# Substitutions in a minibinder against DHAR2

The target is DHAR2, a glutathione S-transferase from the plant family Brassicaceae. Every structure here is modelled, and every statement about binding comes from a computed assessment of the interface rather than a measurement.

Target sequence: MALDICVKVAVGAPDVLGDCPFSQRVLLTLEEKKLPYKTHLINVSDKPQWFLDISPEGKVPVVKLDGKWVADSDVIVGLLEEKYPEPSLKTPPEFASVGSKIFGAFVTFLKSKDANDGSEKALVDELEALENHLKTHSGPFVAGEKITAVDLSLAPKLYHLEVALGHYKNWSVPESLTSVRNYAKALFSRESFENTKAKKEIVVAGWESKVNA

The starting design is a helical minibinder of 92 residues: QDDEDEDRSERYDRAYYRFLVRFAPFARRIVKSGSPDDLEEFIDAFVYAAAPDANDDDDDDYYDDRYFYRYFRAYGRAAYEDAMDEYYFNNQ

Predicted structure:
Amino acid sequence: MALDICVKVAVGAPDVLGDCPFSQRVLLTLEEKKLPYKTHLINVSDKPQWFLDISPEGKVPVVKLDGKWVADSDVIVGLLEEKYPEPSLKTPPEFASVGSKIFGAFVTFLKSKDANDGSEKALVDELEALENHLKTHSGPFVAGEKITAVDLSLAPKLYHLEVALGHYKNWSVPESLTSVRNYAKALFSRESFENTKAKKEIVVAGWESKVNA
Amino acid sequence: QDDEDEDRSERYDRAYYRFLVRFAPFARRIVKSGSPDDLEEFIDAFVYAAAPDANDDDDDDYYDDRYFYRYFRAYGRAAYEDAMDEYYFNNQ
């Protein structure tokens, strides 16, 4: 029986998967565990009442597990791992926070209007920390040969970084960070990622209001 | 040595999942306030929720405060950073 998940719909396209990286994190988890699922696309600018009844805070993603709707992508991923432990996506605790500050630094730099505020350097420093981690492992994922939950959290964030900074800042991950670049390429080439990604123009459109705010 | 570390990791994974299921409102409160002190409060909630002596006779799992604290800092920090990212993205 397929799992029910509510996720963001694309801005301006009512039947197209939206750009929410936290919805994608959950979808990646479902894909990598080969769990059948059905998506319910939610217009977050005009939320239907039935959705507000199951998600009072009006947030996506939400997943129905054991008759109950669960919010918060970190909680959802943890419960999916507990309920469906095979294949294991458990990240060893020593690697759980690898890359954890990249998304925040990315958003700060993306929204920055001052070239000298240090936001670019702060992002590059976090990417360098990831680079150094990846260089100490035999490949290609944070915890080694097998993909784990930390990779599935990072993949949508790195995709957003690449697309949004490419468009709004004409910026890309420094070429010297070859392990980070290869890591992102490996993640983006997976069937799970292809099946769950929003198109680049949807990602760009989703950031427009945040960049202009 | 390796067996002992694996056994502790499995016990702490159970505690982490119990916390997520039973105490998710603490995670949402931490994200909502955004205070740096909220990470330490979040970790303290893990310690409280995971204390097996308070919950179950059969959970004689060892909870050395120093080792348990270090273990839960790793997962707690990751969870906190993910929750902050998700909150920020959703509340622009």

It meets the target with its first and third helices. On helix 1, Tyr17 rests against the target's Gly78 and Glu82, while Asp13 and Arg28 form salt bridges with target Lys90 and Asp72. Helix 3 begins its contacts with Tyr71, Ala74 and Tyr75 around the target's Pro93. Its acidic middle, comprising Glu81, Asp82, Asp85 and Glu86, faces a mixed surface that includes target Arg25, Lys101, Lys157, Asp72 and Asp74. Near its end, Phe89 lies against target Pro21, Phe22 and Trp207.

Each variant is built on and compared with the template, the best design up to that point.

## A74R/Y75D

A74R/Y75D is predicted to destabilize the complex severely, and the binder can no longer be placed reliably. In the template, both helix 3 residues touch the target's Pro93, and Tyr75 also covers target Ala96 and hydrogen-bonds to the Thr91 backbone. Charged groups probably suit this nonpolar patch poorly, although either substitution could be responsible.

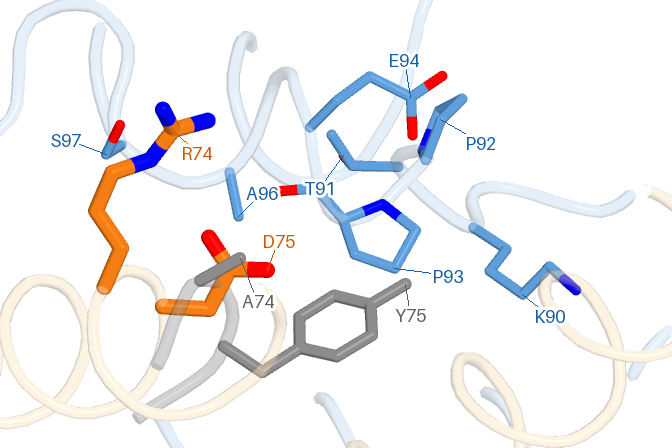
A74R and Y75D near target Thr91, Pro93 and Ala96, with old side chains in gray, new ones in orange and target residues in blue. Only one of the repeated predictions is pictured each time, with dashes for its possible hydrogen bonds; a bond that most other predictions lack is treated as absent in the text.

## E86K

The E86K variant is expected to be a stronger binder. Glu86, on helix 3, holds a negative charge close to the target's Asp72. Lysine keeps the contact with target Phe22 and a hydrogen bond to Ser73, and forms salt bridges with Asp72 and Asp74. The gain plausibly reflects relief of repulsion, the new attraction, or both, although neighboring contacts also shift. E86K enters the template.

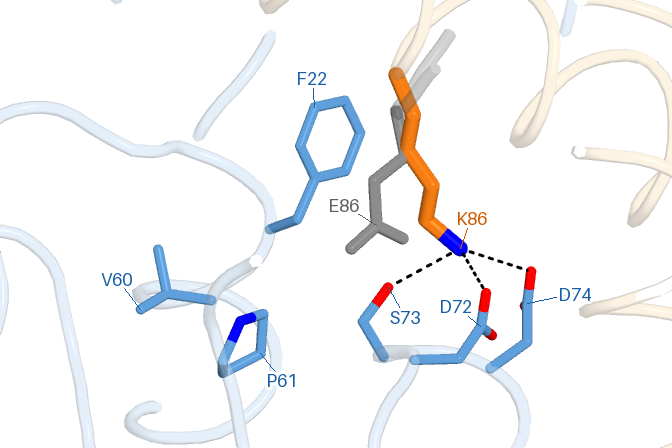
E86K beside target Phe22, Asp72, Ser73 and Asp74.

## R8A/A83L

Combining R8A with A83L gives what is expected to be a weaker binder. Position 8, on helix 1, has no lasting target contact with either side chain. On helix 3, Leu83 just reaches the target's Asp72 and Asp74, whose carboxylates offer little to a hydrocarbon. These small changes do not clearly explain the loss, and the template is kept.

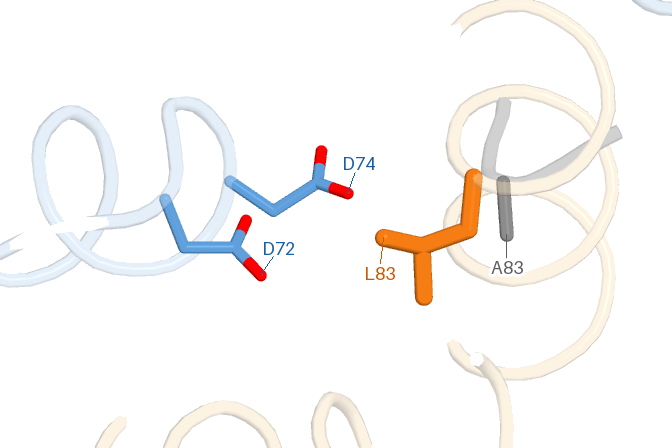
A83L near target Asp72 and Asp74.

## Y17K/Y88H

Y17K/Y88H is predicted to destabilize the complex. Lys17 forms a salt bridge with the target's Glu82 and touches Leu79, but gives up the tyrosine's contact with Gly78. Near the end of helix 3, Tyr88 lies over target Gly104 and Val107, whereas histidine makes no persistent contact. The new ion pair apparently fails to repay the lost packing, and neither substitution is retained.

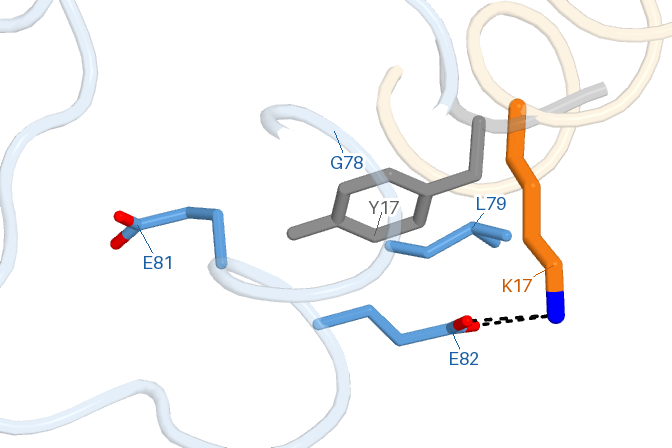
Y17K with target Gly78, Leu79, Glu81 and Glu82.

## Y75L/Y88V

With Y75L/Y88V, predicted binding is essentially unchanged. Leu75 loses the hydrogen bond to the target's Thr91 and the contact with Pro93, and only grazes Ala96. Val88 still touches target Val107. Neither aromatic ring therefore seems indispensable when a branched hydrophobic side chain replaces it. The template stays as it is.

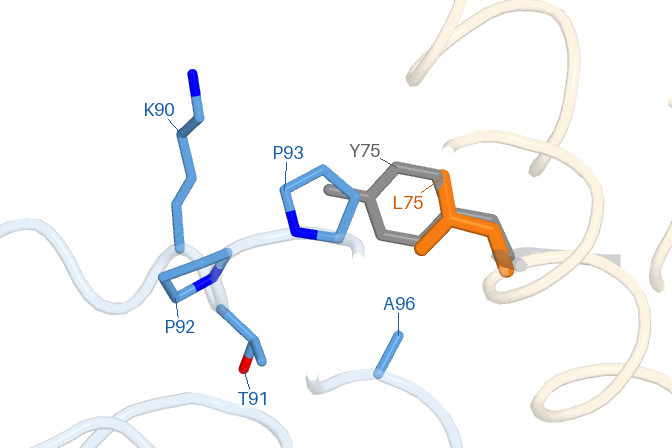
Y75L beside target Thr91, Pro93 and Ala96.

## Y17W/D85E

The Y17W/D85E variant is expected to be a far weaker binder, and its modelled position is too uncertain to reveal new contacts. In the template, Asp85 fits against the target's Phe22 and Phe103 while pairing with Lys157. Glutamate preserves the charge but lengthens the side chain, and tryptophan adds bulk opposite target Gly78. Either might disturb a close fit. Both are discarded.

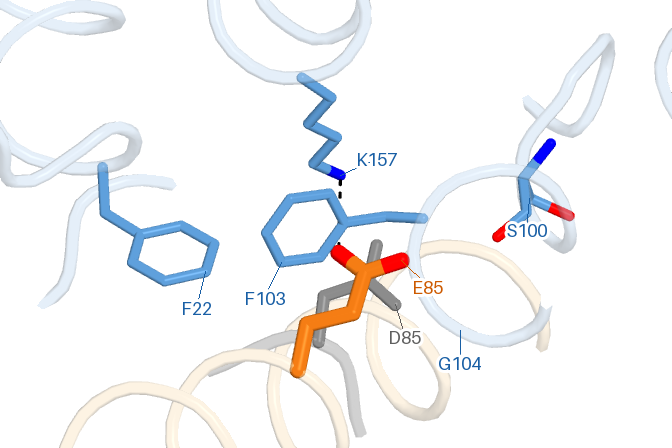
D85E near target Phe22, Phe103 and Lys157.

## Y75A/D85I

A large destabilization is predicted for Y75A/D85I. Ala75 keeps only a faint contact with the target's Ala96. Ile85 sits against target Phe22, Phe103 and Gly104, but cannot form the salt bridge with Lys157. Since the Leu75 variant is tolerated with similarly sparse contacts, the lost charge at 85 is a reasonable suspect, though alanine may also be too small at 75. The template is unchanged.

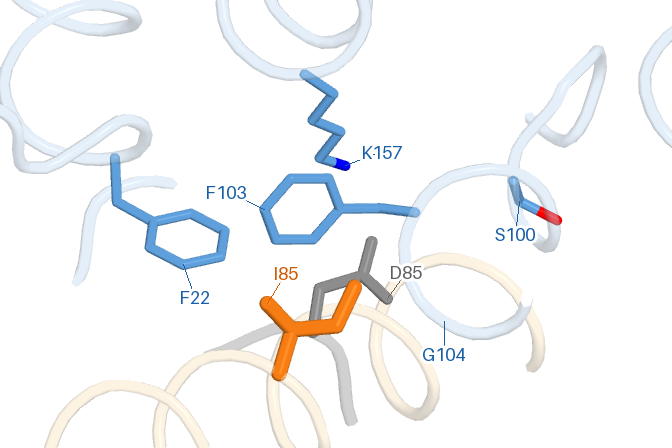
D85I among target Phe22, Phe103, Gly104 and Lys157.

## Y17E/Y75W

Y17E/Y75W is expected to be a weaker binder and is set aside. Glu17 makes little contact and brings a negative charge toward the target's Glu82. Trp75 still touches target Pro93, but loses Ala96 and the hydrogen bond to Thr91. Farther along helix 3, Tyr88 loses its packing, which suggests that the helix sits differently.

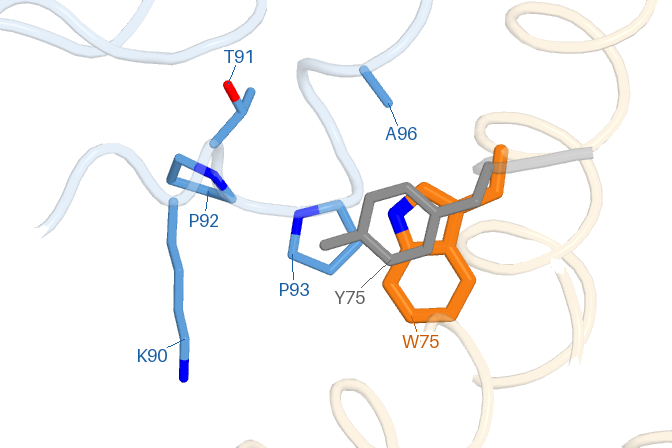
Y75W beside target Thr91, Pro93 and Ala96.

## Y17K/A24L

The helix 1 pair Y17K/A24L is predicted to destabilize the complex and is not carried forward. Lys17 again pairs with the target's Glu82 at the expense of the tyrosine's packing. Leu24, like alanine, only skims target Asp72, Asp74 and Val75. The recurring loss with Y17K suggests that a flat ring suits the surface at Gly78, although the substitution is not tested alone.

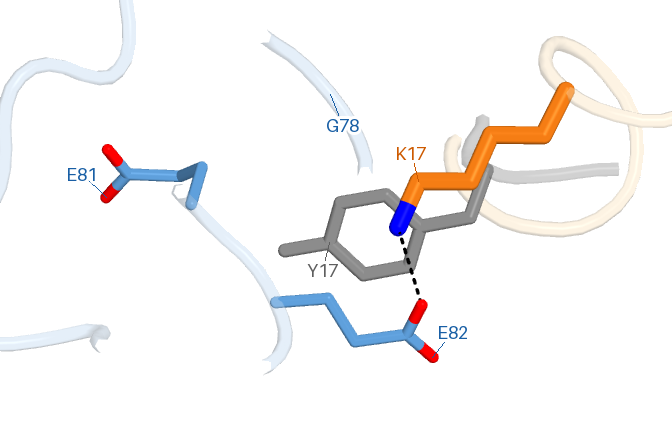
Y17K facing target Gly78, Glu81 and Glu82.

## D13T/F89Q

For D13T/F89Q, the prediction is a much weaker binder, with no dependable binding arrangement. Threonine removes the charge that pairs with the target's Lys90. Glutamine replaces a ring nestled among target Cys20, Pro21, Phe22, Phe103, His160 and Trp207. A polar amide is a poor match for this largely hydrophobic pocket, making F89Q the likelier cause, though the effects are not separated. The template keeps both original residues.

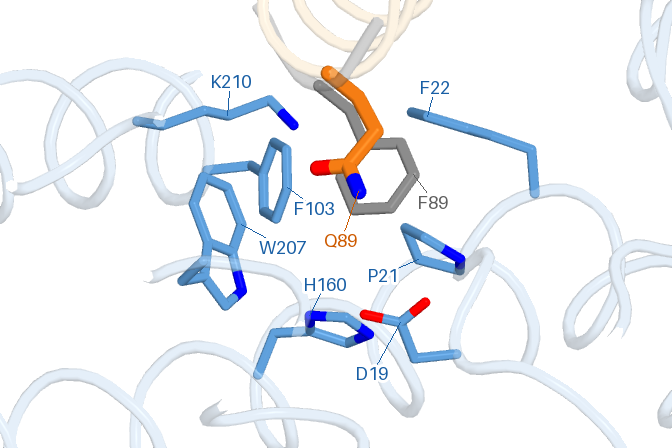
F89Q among target Pro21, Phe22, Phe103, His160 and Trp207.

## E81D/N91Y

E81D/N91Y is predicted to stabilize the complex. The binder's Glu81 lies against the target's Ser100 and Lys101, whereas the shorter aspartate hydrogen-bonds to Ser100 and forms a salt bridge with Lys101. At the end of helix 3, Tyr91 brushes target Lys59, where asparagine has no regular partner. A better-placed carboxylate is a plausible explanation, but the credit belongs to the pair, and both join the template.

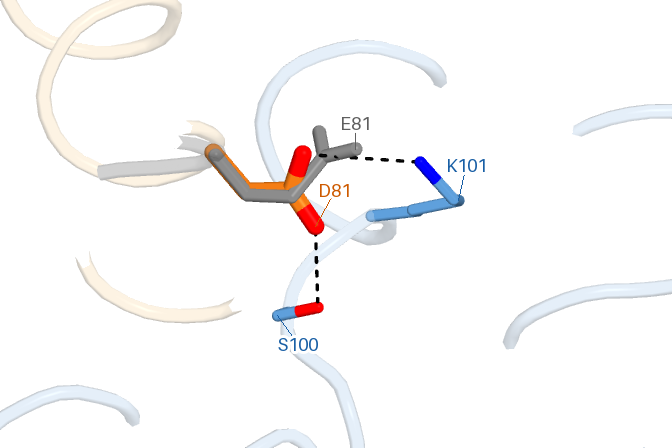
E81D beside target Ser100 and Lys101.

## D85A/K86D

The D85A/K86D variant is expected to be a weaker binder. Ala85 still touches the target's Phe22 and Phe103 but loses Lys157. Asp86 keeps its contact with target Phe22 while giving up the salt bridges to Asp72 and Asp74 and the hydrogen bond to Ser73. Packing thus survives where polar interactions disappear, and their loss probably accounts for the decline. Neither substitution is kept.

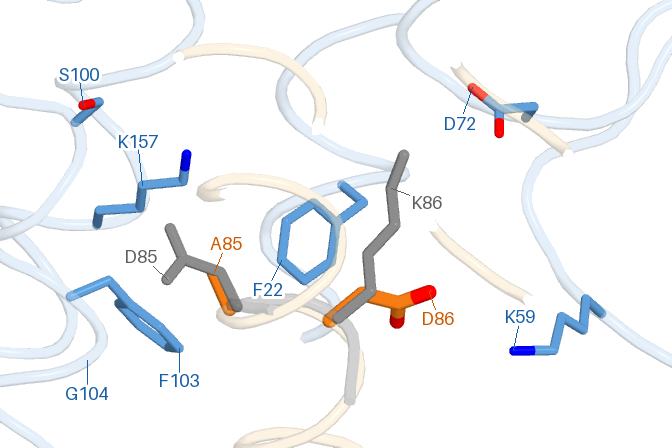
D85A and K86D near target Phe22, Asp72, Phe103 and Lys157.

## A74I

On its own, A74I is predicted to destabilize the complex greatly. The binder's Ala74 lightly touches target Pro93, Ala96 and Ser97. Isoleucine makes fuller contact with Pro93, but Tyr75 loses its hydrogen bond to target Thr91, and the distant Lys86 loses its salt bridge to target Asp74. In this template, the added bulk may shift helix 3. Alanine stays.

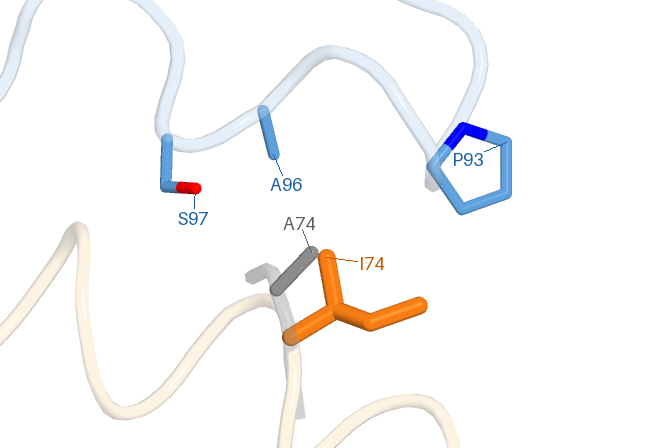
A74I facing target Pro93, Ala96 and Ser97.

## Y71H/A79I

A stronger binder is expected from Y71H/A79I. His71 preserves the tyrosine's contact with the target's Pro93 using a smaller ring. Ile79 rests against target Asp74, which alanine hardly reaches, and the binder's Ala74 settles onto Pro93. Helix 3 may be seated more snugly, although the individual contributions are unknown. Both substitutions are carried forward.

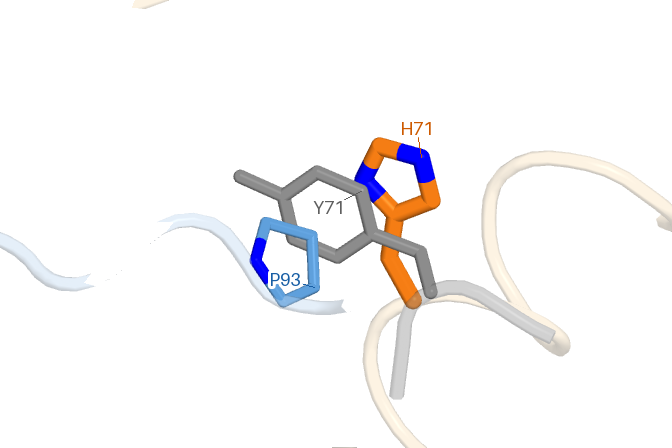
Y71H beside target Pro93.

## A74I/K86D

On the updated template, A74I/K86D is predicted to leave the stability of the complex about the same, and it is not adopted. Ile74 only skirts the target's Pro93 and its neighbors, and Tyr75 again loses its hydrogen bond. Asp86 retains target Phe22 but none of the lysine's polar interactions.

The contacts do not explain this tolerance, given the earlier losses with these substitutions. The cost of Ile74 evidently depends on the rest of the design. Nor is a positive charge essential at 86, where the shorter aspartate may escape the repulsion that glutamate meets.

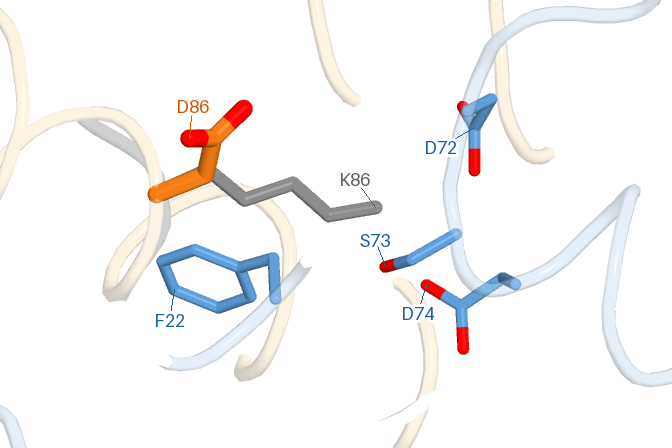
K86D near target Phe22, Asp72, Ser73 and Asp74.

## The final design and what the target favors

The best design carries Y71H/A79I/E81D/E86K/N91Y. It has a confidently modelled interface and is expected to be a far stronger binder than the starting design.

Final sequence: QDDEDEDRSERYDRAYYRFLVRFAPFARRIVKSGSPDDLEEFIDAFVYAAAPDANDDDDDDYYDDRYFYRHFRAYGRAIYDDAMDKYYFNYQ

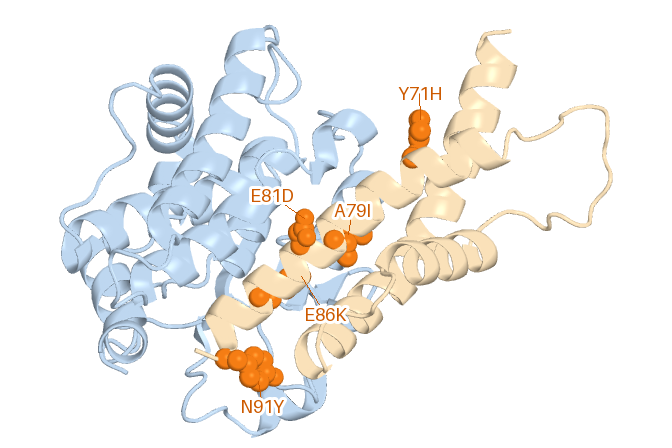
The final complex, with the target in pale blue, the binder in pale orange and the side chains that differ from the start as orange spheres.

The predictions favor an interface carried mainly by helix 3, with nonpolar contacts at its ends and matched charges between them. At one end, Phe89 fills the pocket around target Pro21, Phe22 and Trp207, and tyrosine or valine at 88 covers target Val107. At the other, the patch at target Pro93 accepts histidine at 71 and tyrosine or leucine at 75, with alanine the safest choice at 74.

In the middle, the models favor aspartates at 81, 82 and 85, facing target Lys101, Arg25 and Lys157, and isoleucine at 79 as introduced with His71. Lysine at 86 complements target Asp72 and Asp74 and outperforms glutamate, although aspartate can be tolerated. Helix 1 adds salt bridges through Asp13 and Arg28. Every variant that replaces Tyr17 fares worse, even though that residue is not among the final model's main contacts.

The predictions argue against charging the binder's 74 and 75 together, putting a polar residue at 89, altering Asp85, or trading Tyr17 for a charged side chain. Most of these cautions rest on paired substitutions, so they apply more firmly to the combinations than to any single residue.